The target, a PRD domain/PTS system IIA domain-containing protein from Streptococcus merionis (possibly one domain of it): MRFRSSSQKNFPIYYPMLNQHFNSKEDLLVETSKKLEDEGFVTNKFSESLLERERLGSTEFPLGVAIPHGKPSFVNKTFVAVITLITKIKWYESFVDTIFLVGIAKKDMEWTREIVSNIYRFINDKEELKKLKNKKSNKEVVKILYGKN

The starting design, a 94-residue minibinder: DDEIDREIDFVIEMLQRLIKIIMKNDDDEAEDLFWVLFMLILALMALKKNRNGGNSKETRELMRKVVKLLRLLIKLMKRYAKKDDDDKKKKKKN

The two are predicted to dock like this:
């Protein structure tokens, strides 16, 4: 019980990557996974698990959103990387400019509903997506993602 | 009416129960099932919100997403059923 103090207020860890450019879905997934690995969020096997998941079927949603995800066994710290793109890229059948790349550690899988609740606010909501795309700083975006105006 | 919203909430609750069952397994197939269930929950929550005030095109796209995810779930479950039968055949040979 006491282990759930103020640190639980910042769950999941949001990792903003604003105004990015990538040539393809695969480049985005691999390069982002490497950055997350270097910062201790994932193991070196995480990037291939993202690609394997994409081969099972599309992770795209309406309004130019994609929600790629990798295997829990390769996640050290639960996170949502929030990536906005200057130029849309082809994901599967549509073009996306907002990516919620999700990693849920095995110990955190019981919190799936909470993590979904934090993300669903933005999928299919043009005004919430505008707030993410119009912001210039990571600090402002993180406040929005935690529900702070 | 809110009856459809309550039915969607019931499906989401059932998907959460399936996730808890799968969490007892520690294999690759369980992790694949977890993510399909996660995506189904997300798509259903978005569908519920969007059908009450959203664009009809977006609602249809979310419905198609739910159908595709259900087909993927069935495919994965069939793979588990076939694998389980093969494992039982190997045990009979021993």
């Amino acid at each position: 019980m006491r282990f759930r103090s103020s640190s639980q207020k910042n769950f999941p860890i949001y990792y903003p990557m604003l105004n990015q450019h990538f040539n393809s879905k695969e480049d985005l997934l691999v390069e982002t996974s490497k950055k997350l690995e270097d910062e201790g969020f994932v193991t070196n096997k995480f990037s291939e698990s993202l690609l394997e998941r994409e081969r099972l079927g599309s992770t795209e949603f309406p309004l130019g959103v994609a929600i790629p995800h990798g295997k829990p066994s390769f996640v050290n710290k639960t996170f949502v990387a929030v990536i906005t793109l200057i130029t849309k890229i082809k994901w599967y059948e549509s073009f996306v400019d907002t990516i919620f790349l999700v990693g849920i550690a095995k110990k955190d899988m019981e919190w799936t509903r909470e993590i979904v609740s934090n993300i669903y606010r933005f999928i299919n909501d043009k005004e919430e997506l505008k707030k993410l795309k119009n912001k210039k700083s990571n600090k402002e975006v993180v406040k929005i993602l935690y529900g702070k105006n | 009416d809110d009856e459809i919203d309550r039915e969607i909430d019931f499906v989401i609750e059932m998907l959460q129960r399936l996730i808890k069952i799968i969490m007892k397994n520690d294999d690759d197939e369980a992790e694949d099932l977890f993510w399909v269930l996660f995506m189904l929950i997300l798509a259903l929550m978005a569908l519920k919100k969007n059908r009450n005030g959203g664009n009809s095109k977006e609602t249809r796209e979310l419905m198609r997403k739910v159908v595709k995810l259900l087909r993927l779930l069935i495919k994965l479950m069939k793979r588990y059923a076939k694998k389980d039968d093969d494992d039982k055949k190997k045990k009979k040979k021993n």

The site combined a hydrophobic patch (target F61, I67, V116, Y120 and I123) with a loop running from target H69 to S73 and the basic target residues R53, K106 and R113. The binder met it mainly through helix 2, supported by helices 1 and 3. All structures were computed, and every verdict on binding came from a predicted interface score, not a measurement.

The first candidate was F38→V + K68→N + L72→G. In helix 2, F38 lay against target I104, T112, I115 and V116, while K68 and L72 in helix 3 grazed target E93 and L56. Predicted binding was about unchanged, so the start remained the working design. Valine reached only target T112 and the other two lost contact, losses that left the tie unexplained.

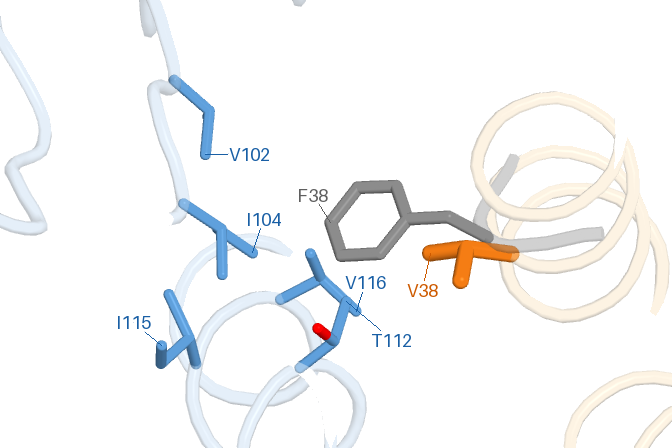
F38→V near target I104, T112 and V116, with the old side chain gray, the new one orange and target residues blue. Each close-up shows one of several predicted models, with close polar atoms joined by dashes; the text counts only contacts that most of the models share.

E31→D + M39→S altered helix 2. E31 had hydrogen-bonded to target S73 and paired with target K106, and M39 had rested on target T59, F61 and H69. The pair was predicted to be tolerated but was not kept. The shorter aspartate lost the salt bridge and a backbone bond, perhaps offset by serine's hydrogen bonds to target R53 and H69.

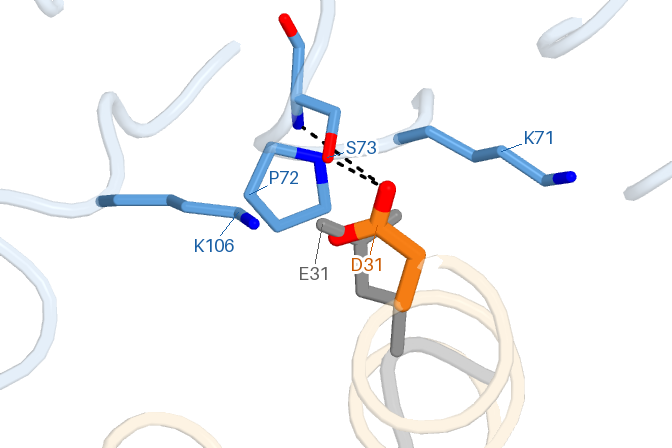
E31→D with target K71, P72, S73 and K106.

In D32→N + F34→I + L72→V, F34 had touched target P72 and M109, while D32 and L72 had brushed target K71 and L56. The candidate was inferior by the score. Isoleucine missed target P72, and binder E31 lost its bond to the target S73 backbone, suggesting a looser hold on that loop.

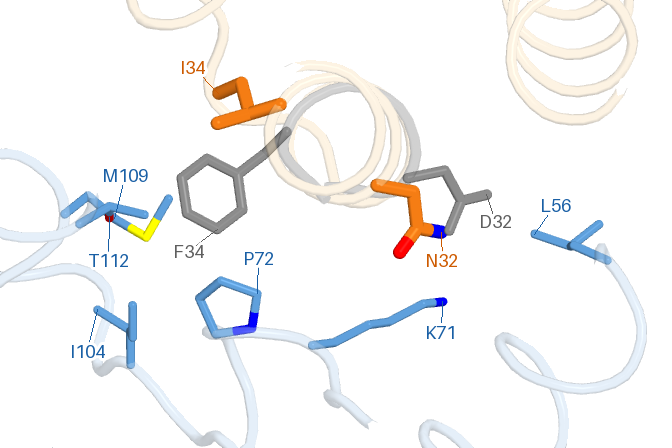
F34→I and D32→N with target K71, P72 and M109.

Next came W35→Q + E58→I + K68→H. W35 in helix 2 had covered target H69, G70, P72, V102 and I104; in helix 3, E58 had skimmed target P62 and L63, and K68 target E93. Predicted binding was far stronger, and this became the working design. Q35 hydrogen-bonded with target H69 and touched target R53 and K71, I58 settled against target P62, L63 and N124, and H68 made little contact. Glutamine may suit the loop's polar groups, and isoleucine its nonpolar neighbours, but neither was tested alone.

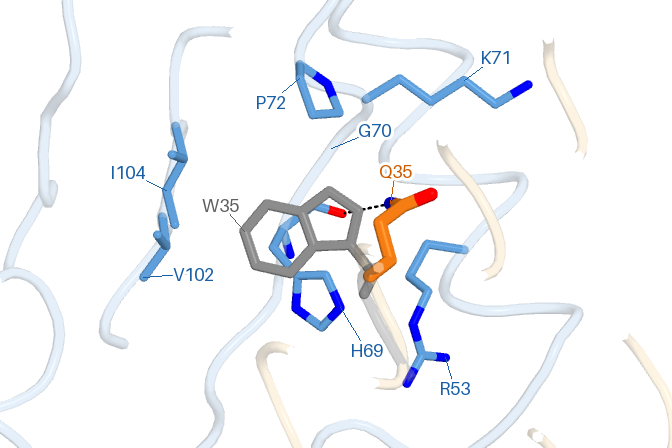
W35→Q with target R53, H69, G70 and K71.

Q35→L + A46→P replaced that glutamine and a helix 2 alanine beside target Y120 and I123. The candidate was level by the score and was set aside. Leucine lost the hydrogen bonds to target H69 but still lay along the loop, so those bonds seemed dispensable. Proline, usually awkward in helices, preserved alanine's contacts.

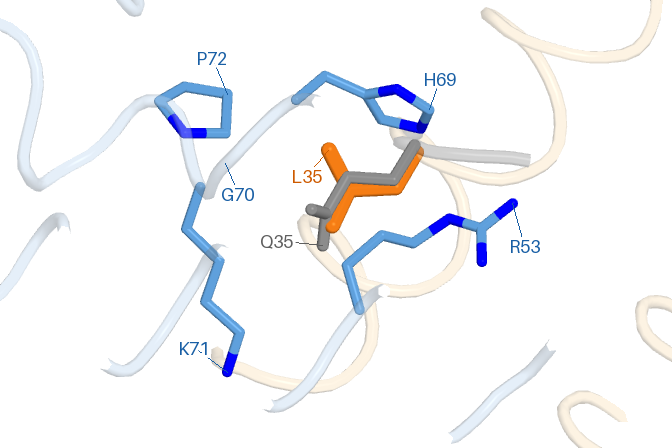
Q35→L with target R53, H69 and K71.

A46→L + K65→Y changed the same alanine and a helix 3 lysine that hydrogen-bonded to the backbone of target S58 and E60. Predicted binding was far weaker. Leucine added contact with target F61, while tyrosine lost the bond to target E60. Lysine's ammonium group can bridge backbone carbonyls as a hydroxyl cannot, which may explain part of the drop.

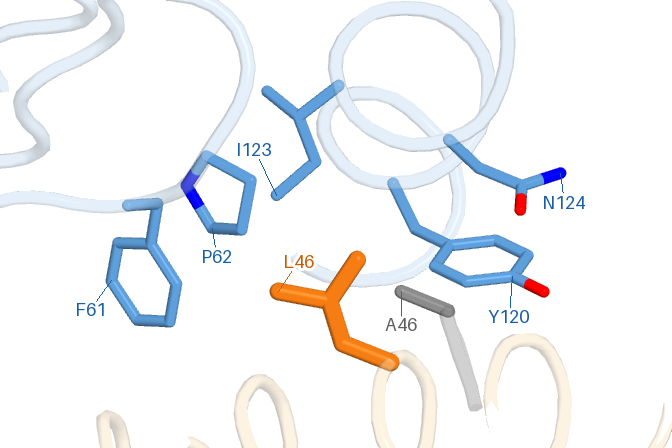
A46→L with target F61, Y120, I123 and N124.

For I12→V + E31→T, the original contacts joined I12 in helix 1 to target R113, and E31 to target K71, P72 and S73. The pair was predicted to be damaging. Valine kept its partner, but threonine, probably too short, lost the hydrogen bonds to target S73.

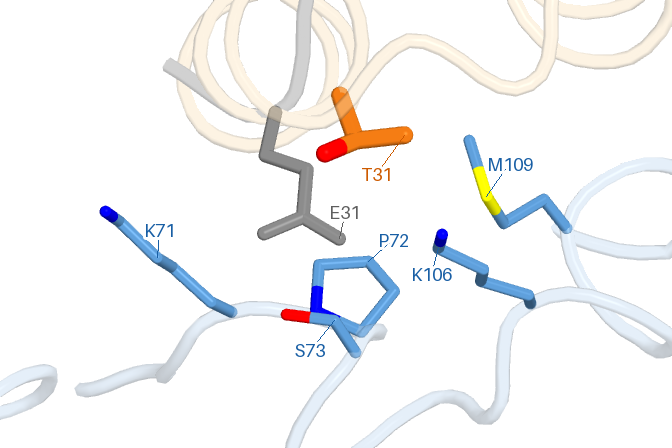
E31→T with target K71, P72 and S73.

Q16→N + D28→S shortened Q16, which reached target E110 and R113 from helix 1, and D28, which formed a salt bridge with target K71. Predicted binding hardly moved, and the working design stood. Asparagine lost steady contact, whereas serine hydrogen-bonded to target K71, possibly compensating for the missing charge.

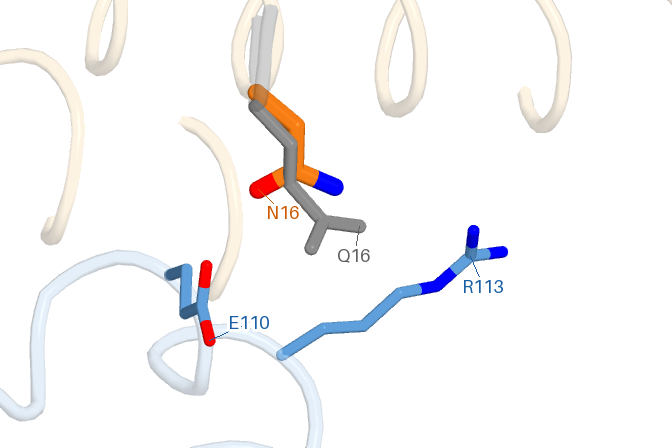
Q16→N with target E110 and R113.

K20→M + L42→F + D87→R spanned all three helices. K20 had grazed target E110, L42 had sat in the hydrophobic patch, and D87 had no steady partner. These mutations were predicted to be tolerated but were not adopted. Methionine met target M109 and E110, and R87 stayed free. Phenylalanine traded target I123 for I119, suggesting room for a ring.

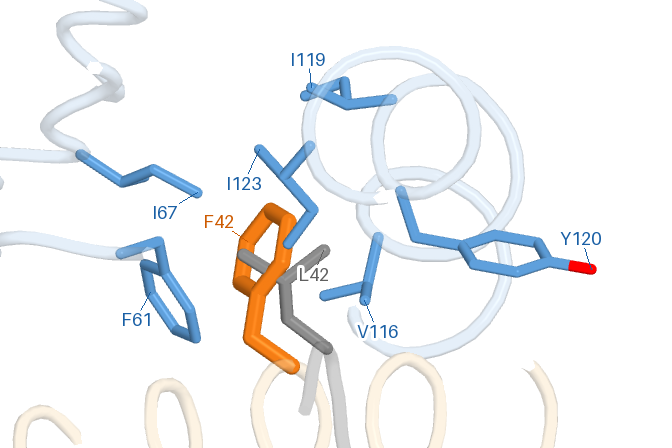
L42→F with target F61, I67, I119 and Y120.

K20→M + E31→D + L42→F repeated two of those mutations and shortened the glutamate bonded to target S73. This candidate was inferior by the score. Aspartate kept a hydrogen bond to that serine but lost the one to its backbone. Since the previous candidate otherwise differed only at noncontacting position 87, E31→D was the likely cause, despite its tolerance in the starting background.

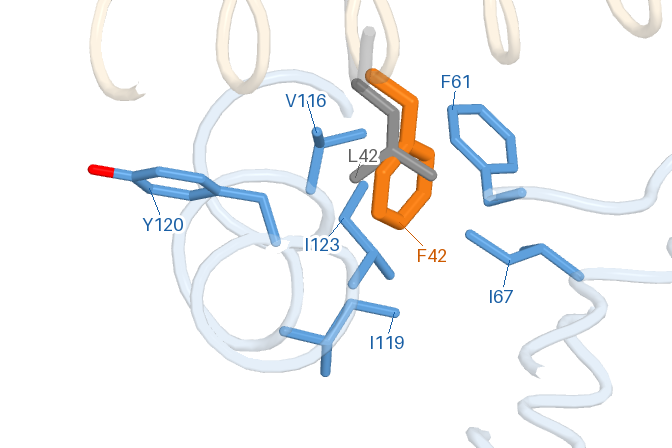
L42→F with target F61, V116, I119 and I123.

N50→L + K65→Y replaced a helix 2 asparagine touching target N124 and the lysine bridging target S58 and E60. Predicted binding was weaker. Leucine retained its neighbour, but tyrosine lost target E60 and F61, again suggesting that lysine fitted this stretch of backbone better.

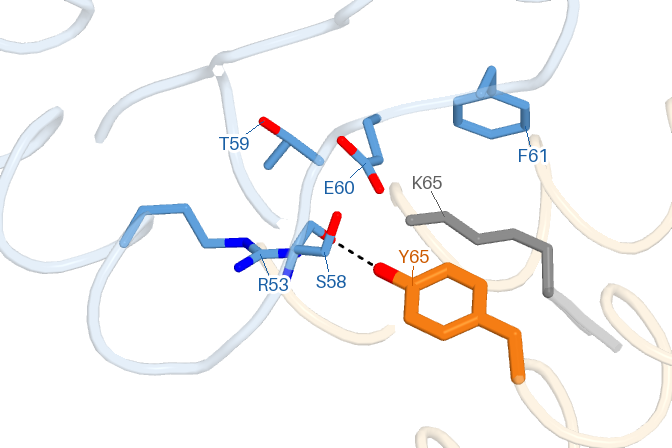
K65→Y with target S58, E60 and F61.

In E13→D + E31→D + A46→L, E13 had lacked a steady partner, E31 had held target S73, and A46 had faced target Y120 and I123. The combination was predicted to be damaging. D13 brushed target R113, D31 kept the loop bonds, and L46 reached target F61. Binder N50 and I58 lost some contact, but no clear cause emerged.

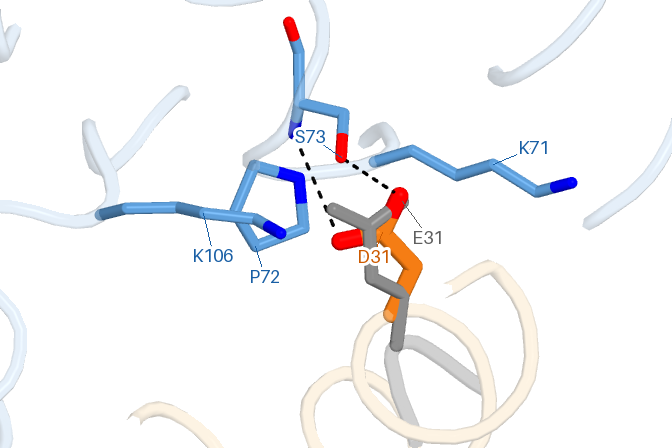
E31→D with target K71, P72 and S73.

L42→I + E61→I changed the leucine in the hydrophobic patch and a helix 3 glutamate against target P62. The score was about the same, leaving the working design in place. I42 kept the patch contacts except target I123, and I61 still met target P62, so the packing was apparently sufficient.

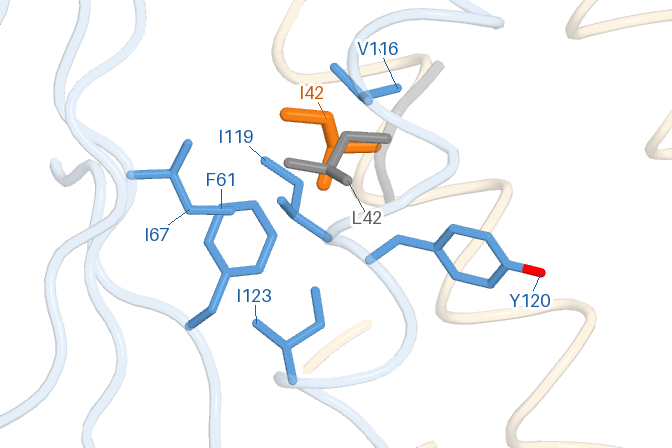
L42→I with target F61, I67, V116 and Y120.

F34→Y + L42→M varied that leucine again, along with the ring touching target P72, I104 and M109. The pair was predicted to be neutral and was not retained. Tyrosine added a hydrogen bond to target T112, and methionine spread across the patch, which seemed to accept several nonpolar shapes.

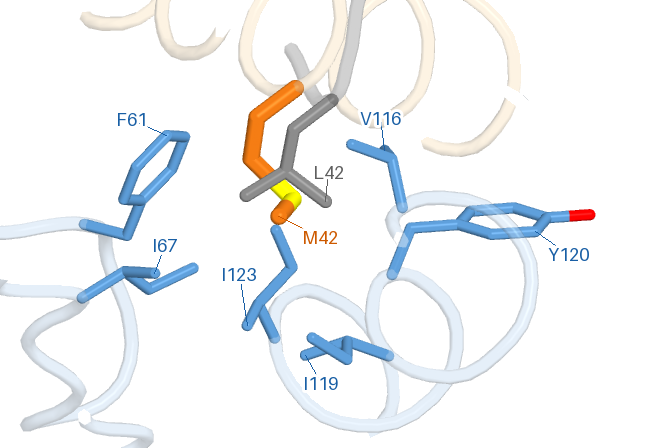
L42→M with target F61, I67, I119 and I123.

Q35→A + L42→K removed the glutamine bonded to target H69 and the same patch leucine. The candidate was far inferior by the score, and the binder could not be placed reliably, leaving no contacts to read. Burying a charge among hydrophobic residues is costly and was a plausible cause, though alanine may have contributed.

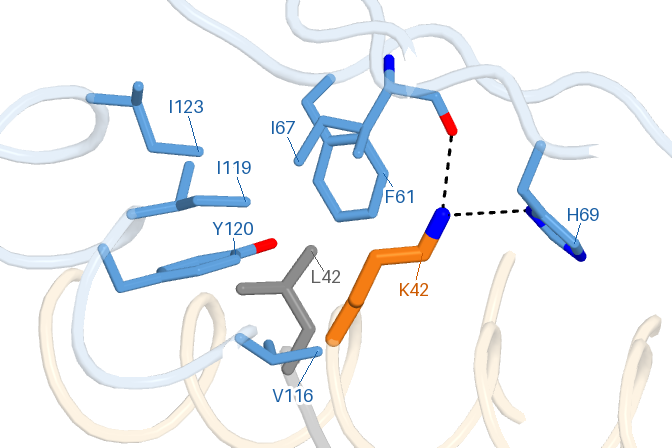
L42→K with target F61, I67, V116 and Y120.

D9→Q + I12→R altered two helix 1 residues that met target R113, D9 through a salt bridge and I12 through packing. The pair was predicted to be advantageous and joined the working design. Q9 lost contact and R12 put like charges together, so the local chemistry did not explain the gain. New contacts from binder I22 to target K106 and M109, and from the binder N25 backbone to target K106, may have helped.

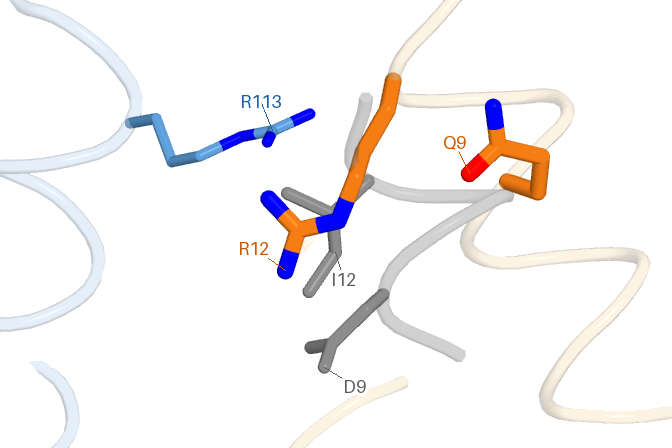
I12→R and D9→Q with target R113.

M39→S + A46→L followed. In the updated working design, M39 touched target T59, F61, I67 and H69, and A46 only target F61. Predicted binding was stronger, and both mutations were carried forward. Serine hydrogen-bonded to target R53, while leucine spanned target F61, Y120, I123 and N124. Neither had been part of a gain before, so their value probably depended on each other or on the surrounding sequence.

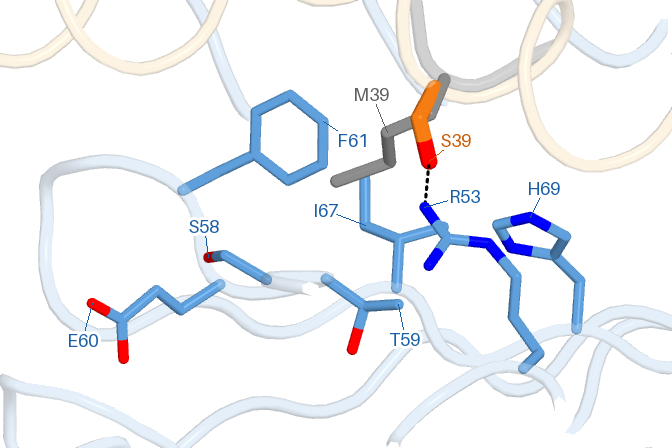
M39→S with target R53, T59, F61 and H69.

Q16→F + L42→F placed rings at Q16, now without a steady partner, and at L42, which touched target F61, I67, V116 and Y120. The candidate was inferior by the score. F16 reached target T112, R113 and V116, and F42 exchanged target Y120 for I119 and I123. Binder R12, I19 and I22 each lost contact with a neighbour, hinting that the added bulk shifted helix 1.

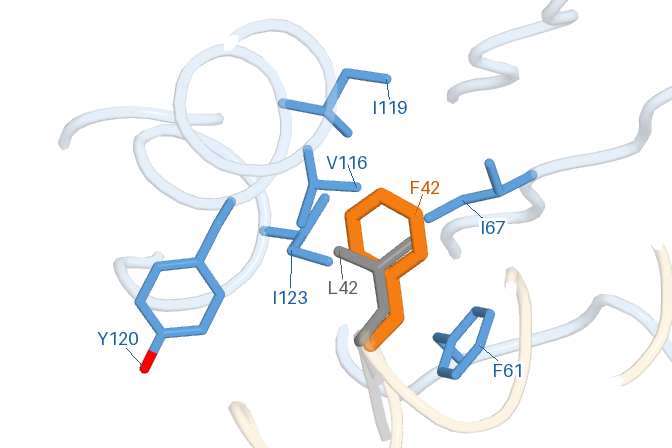
L42→F with target V116, I119, Y120 and I123.

The best design, far superior to the start by the score, carried D9→Q + I12→R + W35→Q + M39→S + A46→L + E58→I + K68→H: DDEIDREIQFVREMLQRLIKIIMKNDDDEAEDLFQVLFSLILALMLLKKNRNGGNSKITRELMRKVVHLLRLLIKLMKRYAKKDDDDKKKKKKN

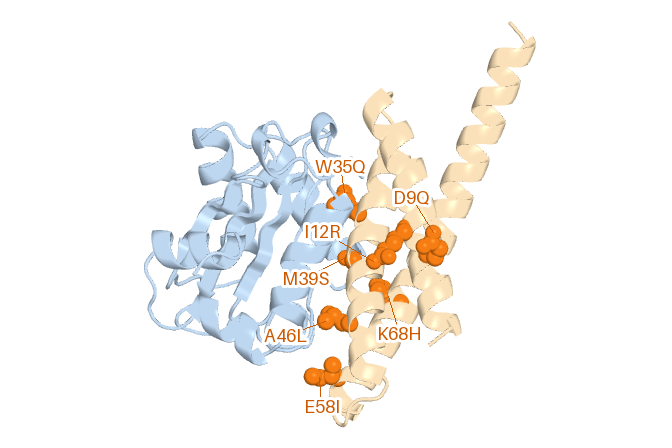
The final complex, with the target pale blue, the binder pale orange and side chains that differ from the start as orange spheres.

The predictions favored a binder whose helix 2 laid nonpolar side chains at 38, 42 and 45 along the target's hydrophobic patch. Leucine suited position 42, where isoleucine, methionine and, in one setting, phenylalanine were tolerated. Around that core, they favored glutamate at 31 for target S73, an aromatic ring at 34 for target P72, and lysine at 65 for the backbone of target S58 and E60. Other gains came as groups of binder residues: Q35 with I58 and H68, Q9 with R12, and small, polar S39 with the larger, nonpolar L46. The predictions argued against combinations that put a charge at 42, tyrosine at 65, isoleucine at 34 or rings at both 16 and 42, and usually against shortening 31.